User: The target is the translation elongation factor EF1B beta/delta subunit guanine nucleotide exchange domain-containing protein from Liliopsida.

Target sequence: MAGQKLSVLLDVKPWDDETDMVKLEEAVRSVKMEGLTWGASKLVPVGFGMNKLQIMMTVVDDLVCVDDLVEDHLCAEPVNEYVQSCDIASFNKICKCFRA

Starting antibody Fv, numbered sequentially along each chain: VH: EVKLHQSGAELVNPGASVKISCKAPGYDLSLELVEWVKQRPGHGLEWIGEILPGSGITNYNEKFKDKATFTADTSSNTAYMQLSSLTSDDSAVYYCAKEDFKYWGQGTTVTVSS VL: DIELTQSPSSMYASLGERVTITCKASQDIENVLNWFQQKPGKSPKTLIYHADFLGDGVPSRFSGSGSGQDYSLIISSLEFEDMGIYYCLQDNYDPWTFGGGTKLELK

Predicted complex (target, then binder):
């Protein structure tokens, strides 16, 4: 049985207005794992001269737990040099690790 | 730049099988879903299904589950789709795609002789 | 299965014209809607992801909009190379389904 494919939109916020957003995006995209596909992205102003990175990803739910990806990879070393926080802006479906 | 290369055109007899390959030289296919799509004139585009080559996880469109079989060989960086029990309705161009349809193969034309 | 109804099925347009192509889903697909261009003899090329995210290397004259069941692809100023067939795809609900296509020809 194939795993459920989920589309997830992430809001990724830098530490401050001096954070290099190009390097932040490179760090986010450097996270690789089976069942994870990074998609299109854009910078969205959030005030005070700061932007957030809004980035799409697609995950195979049997292999990738979105909460673990955020906590253990995006908000951890080395990515947290650039990334202060990462929030799920939208899910298209409730992921399996949420239900389990 | 990622390039997906598919095997060449096939002319086959009714009732036979054909196996189409999809290869990405210099690109690791194992981590991301490979999609398979059928295109016939007058029938548009149809999603056949997908495979995650590293794990072998597959997901088939119910319409094609008795027609198509996906496999992959990660050592050769190649995904495969086998079509069985061919009829004239199976004559089409078949595409592989990856990275959420960002990259497409050039297509493989299958013609089932009458 | 989710039906995607594209309108128009074909059209003629002049260079420099603003072109709008629509895709209506049979139910809410939560913005998980992609747009593709296919030129004769070529494989499809992705233009728009997730309703309004422009694909890499896609000219800025292309944009997407919409939500829920109703989506649009917009070409702000038509160029000669934009001739072809445009498809929408939803990959929110299994099975993934395509629209019937919109053929765009130069007037």
């Amino acid at each position: 049985m194939a795993g459920q494919k989920l589309s997830v939109l992430l809001d990724v916020k830098p530490w401050d207005d001096e954070t290099d957003m190009v390097k932040l995006e490179e760090a986010v995209r450097s996270v690789k794992m089976e069942g994870l596909t990074w998609g299109a992205s854009k910078l969205v102003p959030v005030g005070f001269g700061m932007n957030k990175l809004q980035i799409m990803m697609t995950v195979v739910d049997d292999l990738v737990c979105v909460d673990d990806l955020v906590e253990d990879h995006l908000c951890a070393e080395p990515v947290n040099e650039y990334v202060q926080s990462c929030d799920i802006a939208s899910f298209n479906k409730i992921c399996k690790c949420f239900r389990a | 730049e990622v390039k997906l290369h598919q095997s060449g055109a096939e002319l086959v007899n009714p009732g036979a099988s054909v196996k189409i390959s999809c290869k990405a030289p210099g690109y690791d296919l194992s981590l991301e879903l490979v999609e398979w799509v059928k295109q016939r004139p007058g029938h548009g585009l149809e999603w056949i299904g997908e495979i995650l080559p590293g794990s072998g996880i597959t997901n088939y469109n119910e319409k094609f589950k008795d027609k198509a079989t996906f496999t992959a060989d990660t050592s050769s960086n190649t995904a495969y789709m086998q079509l069985s029990s061919l009829t004239s309705d199976d004559s089409a161009v078949y595409y592989c795609a990856k990275e959420d349809f960002k990259y497409w193969g050039q297509g493989t034309t299958v013609t089932v002789s009458s | 299965d989710i039906e995607l109804t594209q309108s128009p099925s074909s059209m003629y347009a002049s260079l420099g014209e603003r072109v709008t192509i629509t895709c209506k889903a049979s139910q809410d697909i939560e913005n998980v809607l992609n747009w593709f261009q296919q030129k004769p003899g070529k494989s499809p090329k992705t233009l728009i992801y997730h309703a309004d995210f422009l694909g890499d290397g896609v000219p800025s004259r292309f944009s997407g909009s919409g939500s829920g069941q109703d989506y649009s692809l917009i070409i702000s100023s038509l160029e000669f190379e934009d001739m072809g067939i445009y498809y929408c795809l939803q990959d929110n609900y299994d099975p993934w389904t395509f629209g019937g296509g919109t053929k765009l020809e130069l007037k």

Model: Every structure and outcome here is predicted, and none comes from measurement.

User: The first swap is heavy L33→D in CDR-H1, where leucine rests against target K5 and V60. Which way does affinity shift?

Model: Downward; predicted affinity drops, and the starting design remains the baseline. No reliable pose emerges. Aspartate could in principle pair with lysine, but it probably sacrifices a useful nonpolar fit.

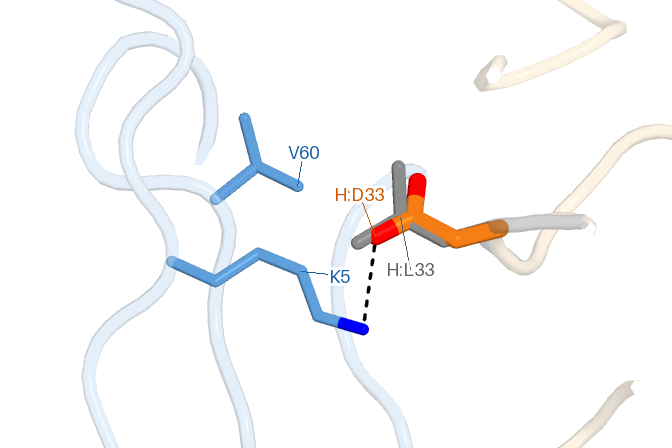
Heavy L33→D beside target K5 and V60, with the old side chain gray, the new one orange and target residues blue. Throughout, dashed lines are the polar contacts of just the one model drawn; only those that persist from model to model count as bonds in the text.

User: Light Y93 in CDR-L3 only grazes target K93. Does Y93→Q undermine what the baseline does well?

Model: No, it is predicted to build on it, and this design becomes the baseline. Glutamine makes no lasting contact, but light E30 and V32 now lean against target N92. Removing the ring may let neighboring CDR-L1 settle closer.

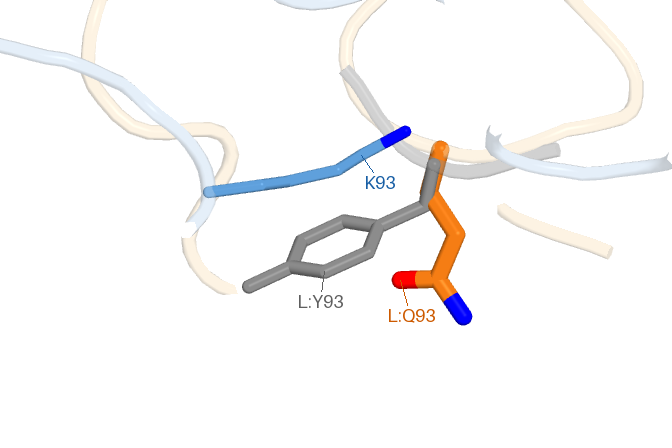
Light Y93→Q near target K93.

User: Heavy D100 in CDR-H3 and light D91 in CDR-L3 both form salt bridges with target K5, and D100 also hydrogen-bonds to target T58. Is heavy D100→N with light D91→P better, worse or the same?

Model: Worse, by prediction. Asparagine keeps the hydrogen bond, while proline makes no steady contact. Target K5 loses both bridges and another to heavy E35, pairing instead with heavy E50 and light D94. These substitutes apparently compensate poorly, though neither swap can be blamed alone.

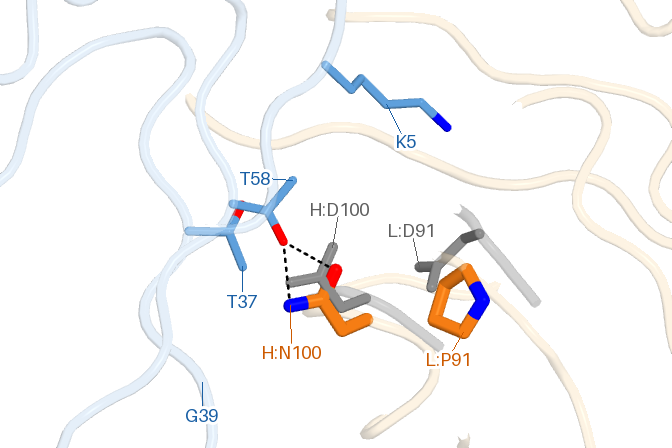
Heavy D100→N and light D91→P with target K5, T37, G39 and T58.

User: Back at the leucine touching target K5 and V60, is it true that heavy L33→I leaves binding unaffected?

Model: No, predicted binding drops sharply. Isoleucine only skims target K5, T37 and V60. Heavy L31 loses its backbone hydrogen bond to target G35, and heavy E32 and L52 lose contact with target T37 and E34, respectively. Branching nearer the backbone probably displaces the loop, so shape seems to matter as well as hydrophobicity.

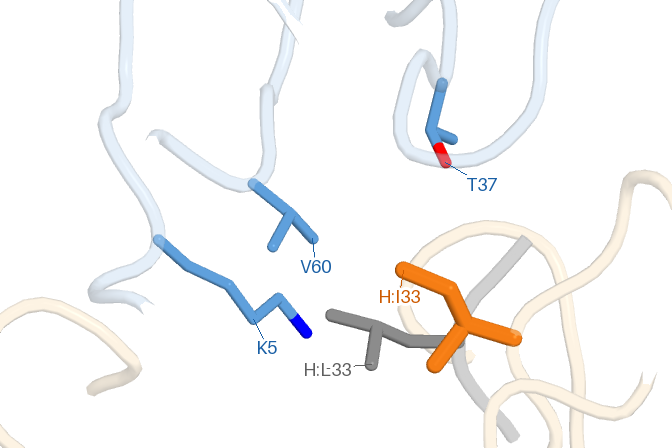
Heavy L33→I with target K5, T37 and V60.

User: Heavy E50 in CDR-H2 hardly reaches target K5. Explain whether E50→W gains or loses affinity.

Model: Neither; computed affinity is about level, and the baseline stands. Tryptophan covers target G3, Q4 and V60, and heavy T58 gains hydrogen bonds to target M1. Losses elsewhere, including the bridge from heavy E35 to target K5, may cancel the benefit.

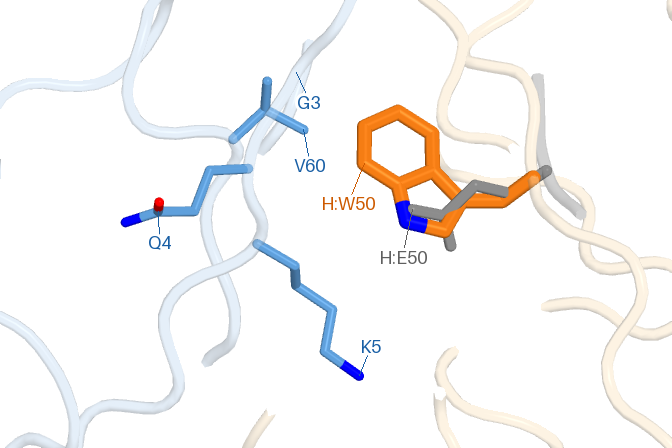
Heavy E50→W with target G3, Q4, K5 and V60.

User: Heavy L52 in CDR-H2 lies against target E34 and G35. Predict how L52→M shifts affinity.

Model: Steeply downward, in the prediction. There is no dependable pose, so contacts cannot explain it. Longer, more flexible methionine may fit this stretch less snugly than leucine.

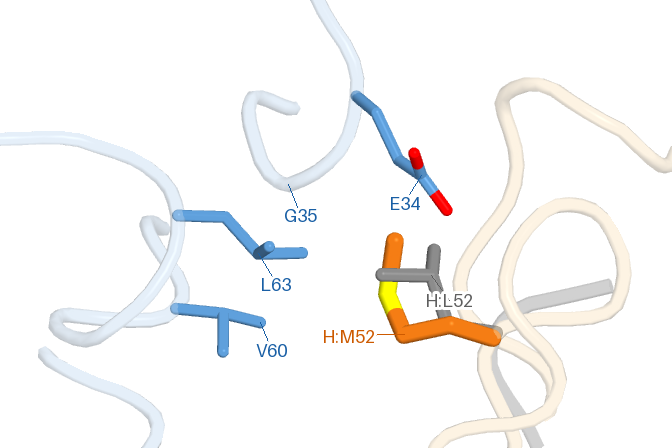
Heavy L52→M with target E34, G35, V60 and L63.

User: Light V32 in CDR-L1 nestles against target S7 and N92. Does V32→Q undermine the baseline?

Model: Yes, modelled binding weakens. Glutamine hydrogen-bonds to both residues, but light D91 loses its bridge to target K5, and light E30 comes away from target N92. The new bonds seem not to repay disturbing the arrangement around valine.

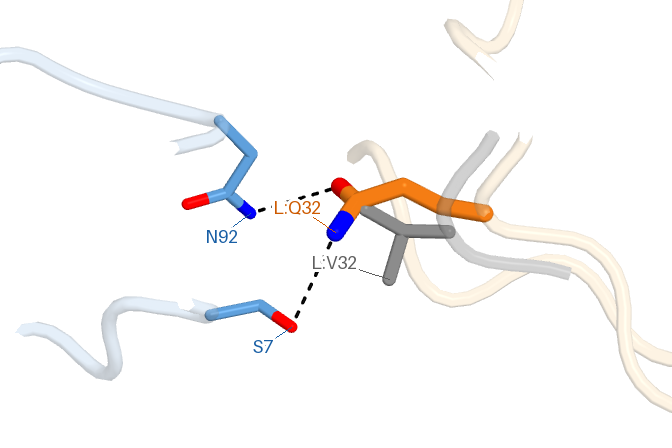
Light V32→Q with target S7 and N92.

User: Heavy N59 in CDR-H2 touches target A2. Is the N59→Y design better, worse or the same?

Model: It is predicted to be worse. Tyrosine merely brushes target G3, Q4 and V60. Target K5 gains heavy E50 as a partner but loses heavy E35 and D100, and the latter's hydrogen bond to target T58 disappears. The bulky ring plausibly shifts this polar network.

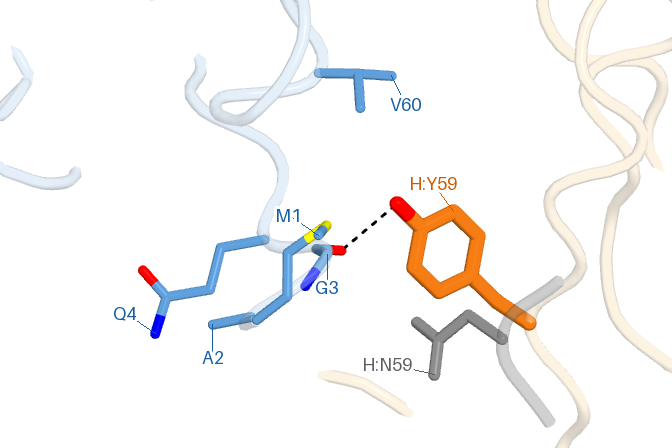
Heavy N59→Y with target M1, A2, G3, Q4 and V60.

User: Heavy E32 in CDR-H1 contacts target T37, and heavy E50 grazes target K5. Is it true that E32→T together with E50→W leaves binding unaffected?

Model: No, predicted binding rises, and both swaps enter the baseline. Threonine still meets target T37, and tryptophan again covers target G3, Q4 and V60, with heavy T58 bonding to target M1. Since tryptophan alone is neutral, threonine makes the difference in this pairing, though it may need its partner. Its contact is unchanged; perhaps a short, uncharged side chain is easier to bury there.

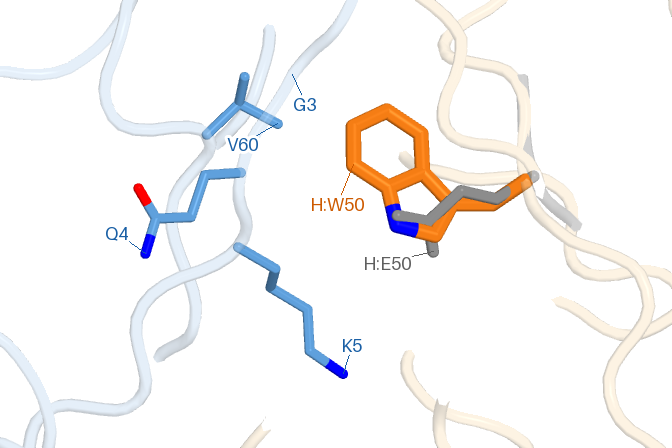
Heavy E50→W with target G3, Q4, K5 and V60.

User: Heavy S55 in CDR-H2 hydrogen-bonds through its backbone to target E34. Does S55→Q gain or lose affinity?

Model: It loses predicted affinity. Glutamine keeps that bond, adds another to target E34, and presses against both E34 and L63. These contacts do not explain the loss, though immobilizing a long side chain may be costly.

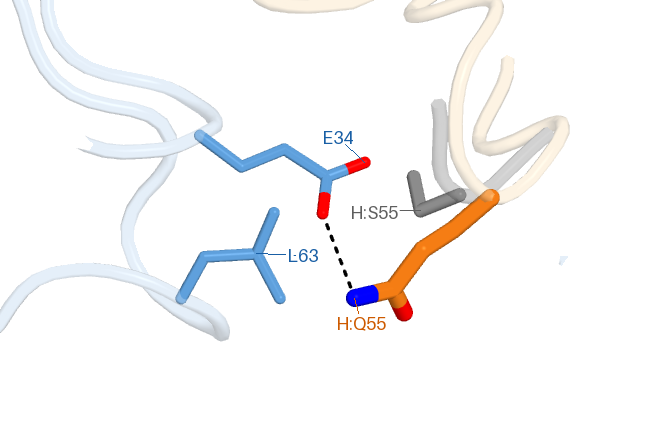
Heavy S55→Q with target E34 and L63.

User: Returning to the valine against target S7 and N92, which way does light V32→T move affinity?

Model: Downward; affinity is expected to fall. Threonine scarcely reaches target N92, and a hydrogen bond from light N92 to that residue goes. Light D91 again loses its bridge to target K5, although heavy E35 regains one. Both polar replacements suggest that valine's nonpolar fit helps position CDR-L3.

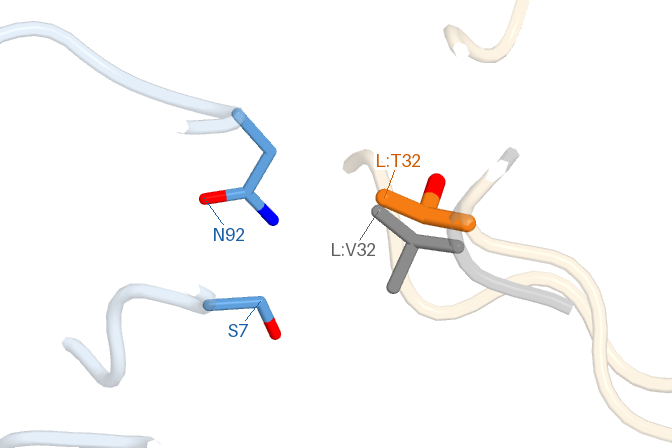
Light V32→T with target S7 and N92.

User: Light F53 in CDR-L2 sits among target L9, A40, S41, K42 and Q54. Does F53→Y undermine the baseline?

Model: Yes, predicted binding suffers badly. With no trustworthy pose, the cause is uncertain. This patch of target strands may offer the added hydroxyl neither room nor a bonding partner.

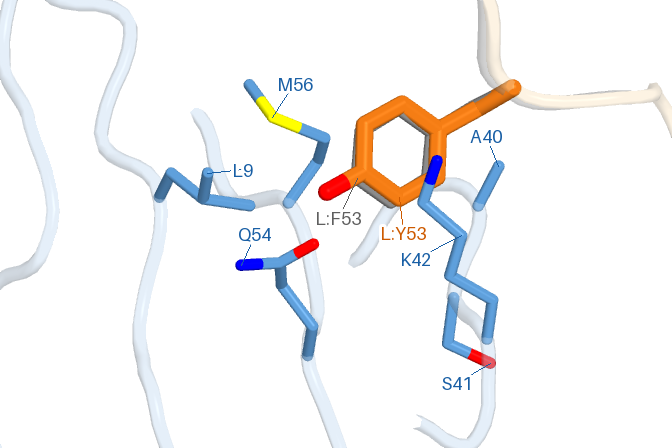
Light F53→Y, laid onto the earlier design's pose, with target L9, A40, S41, K42, Q54 and M56.

User: Heavy L29 in CDR-H1 has no lasting contact with the target. Is L29→F better, worse or the same?

Model: Better, by prediction, so it joins the baseline. Phenylalanine makes no steady contact either, but neighboring heavy D28 gains a salt bridge to target K32, while heavy I57 leaves target M1. The ring may reshape the loop from within.

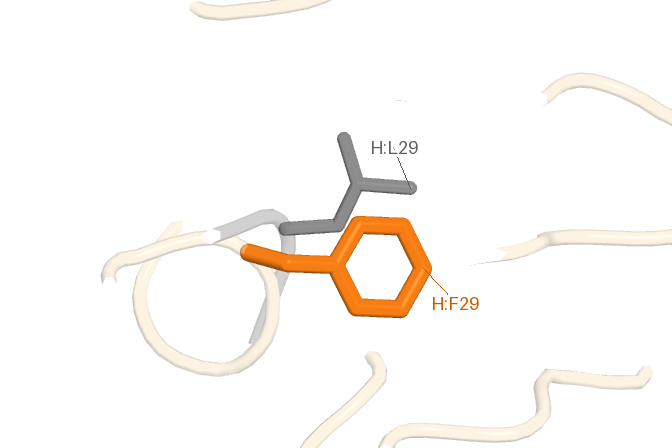
Heavy L29→F, with no target residue close enough to draw.

User: Light E30 in CDR-L1 now only brushes target N92. Is it true that E30→N leaves binding unaffected?

Model: No, computed binding improves, and the swap is carried forward. Asparagine touches target N92 just as lightly, so contacts offer no explanation. Shedding a charge at the interface edge is one possibility.

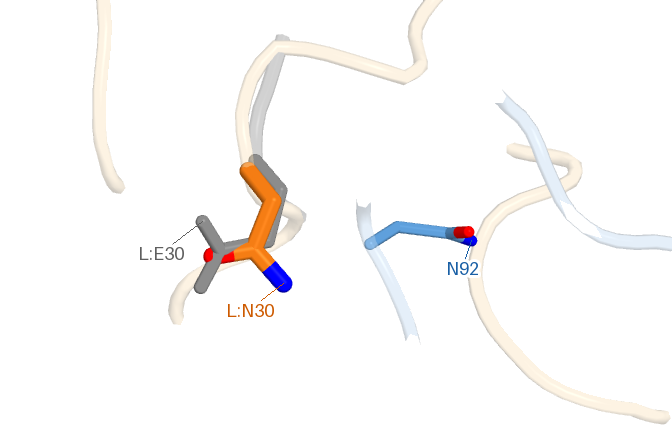
Light E30→N near target N92.

User: Heavy S55 now hydrogen-bonds to target E34 through both backbone and side chain. Explain whether S55→R gains or loses affinity.

Model: It is predicted to lose affinity. Arginine forms a salt bridge with target E34 and reaches L63, but heavy W50, L52 and T58 lose contacts with target Q4, V60 and G3, respectively. As with glutamine, a long side chain seems to suit this turn less well than serine.

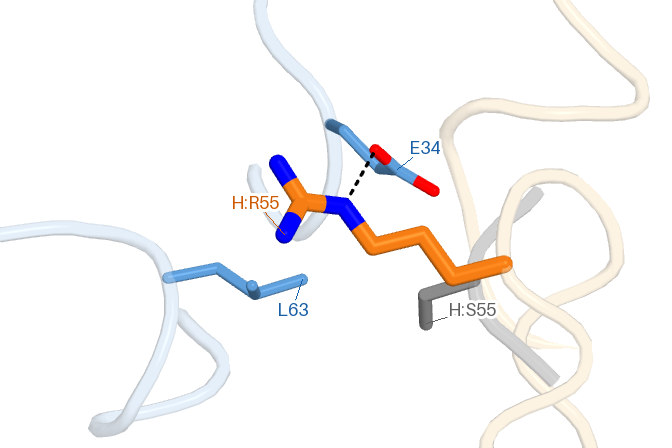
Heavy S55→R with target E34 and L63.

User: Heavy G54 in CDR-H2 just skims target E34. In which direction does G54→A shift affinity?

Model: Downward; modelled affinity declines, even though alanine makes fuller contact with target E34. The turn may need a backbone shape that glycine adopts more easily.

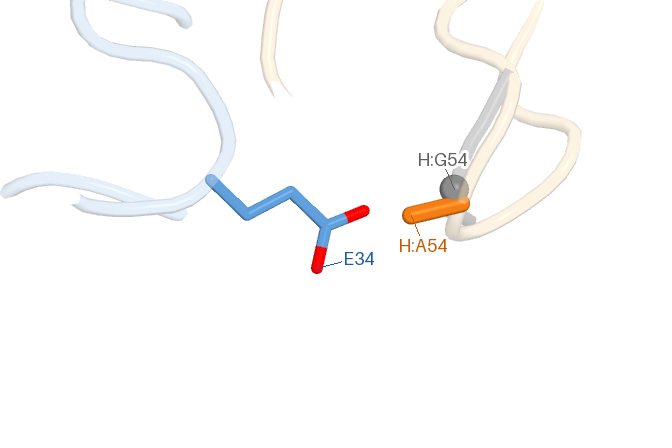
Heavy G54→A beside target E34.

User: Heavy T58 in CDR-H2 forms backbone-to-backbone hydrogen bonds with target M1 and G3. Does T58→L undermine the baseline?

Model: No, it is predicted to keep pace, and the baseline retains threonine. Leucine keeps the bond to target G3 but not M1. Heavy I57 gains contact with target D62, while heavy D28 sits less closely against target K32. A position working through its backbone plausibly tolerates a different side chain.

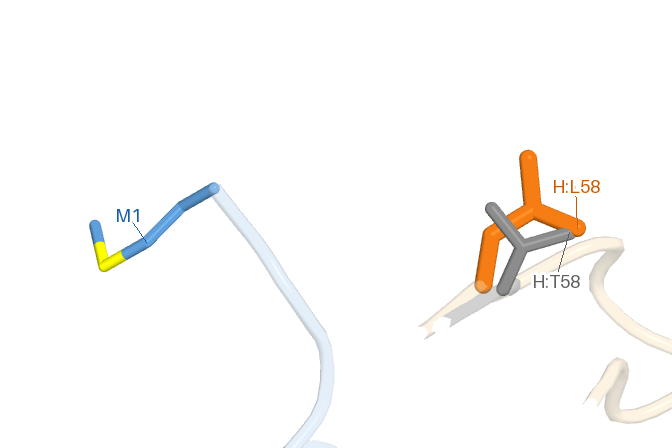
Heavy T58→L near target M1.

User: Which design is best overall?

Model: The one carrying heavy L29→F, E32→T and E50→W with light E30→N and Y93→Q. It is predicted to bind far better than the start, with a confidently modelled interface.

Final sequence: VH: EVKLHQSGAELVNPGASVKISCKAPGYDFSLTLVEWVKQRPGHGLEWIGWILPGSGITNYNEKFKDKATFTADTSSNTAYMQLSSLTSDDSAVYYCAKEDFKYWGQGTTVTVSS VL: DIELTQSPSSMYASLGERVTITCKASQDINNVLNWFQQKPGKSPKTLIYHADFLGDGVPSRFSGSGSGQDYSLIISSLEFEDMGIYYCLQDNQDPWTFGGGTKLELK

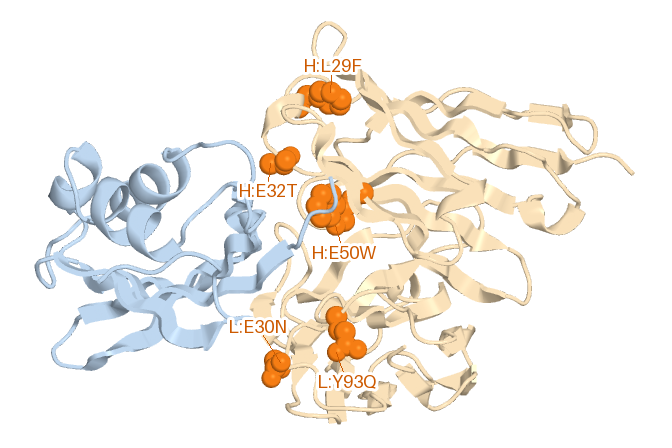
The final complex, with the target pale blue, the binder pale orange and side chains that differ from the start as orange spheres.

User: What does this target want from a binder?

Model: The predictions favor acidic partners for target K5 at heavy D100 and light D91, flanked by heavy L33 and light W96. They also favor closely fitted nonpolar side chains: leucine at heavy 33 and 52, valine at light 32, and phenylalanine at light 53 on the patch around target L9 and A40. Heavy D28 and light D52 add bridges to target K32 and K42, while the backbones of heavy L31 and T58 hold target G35 and the target's N-terminus.

The predicted gains come from phenylalanine at heavy 29, neutral amides at light 30 and 93, and threonine at heavy 32 paired with tryptophan at heavy 50. The predictions discourage enlarging heavy G54, S55 or N59, making light 32 polar, or removing both central aspartates. Above all, they warn against seemingly conservative swaps at heavy L33, heavy L52 and light F53, where small changes in shape bring large losses.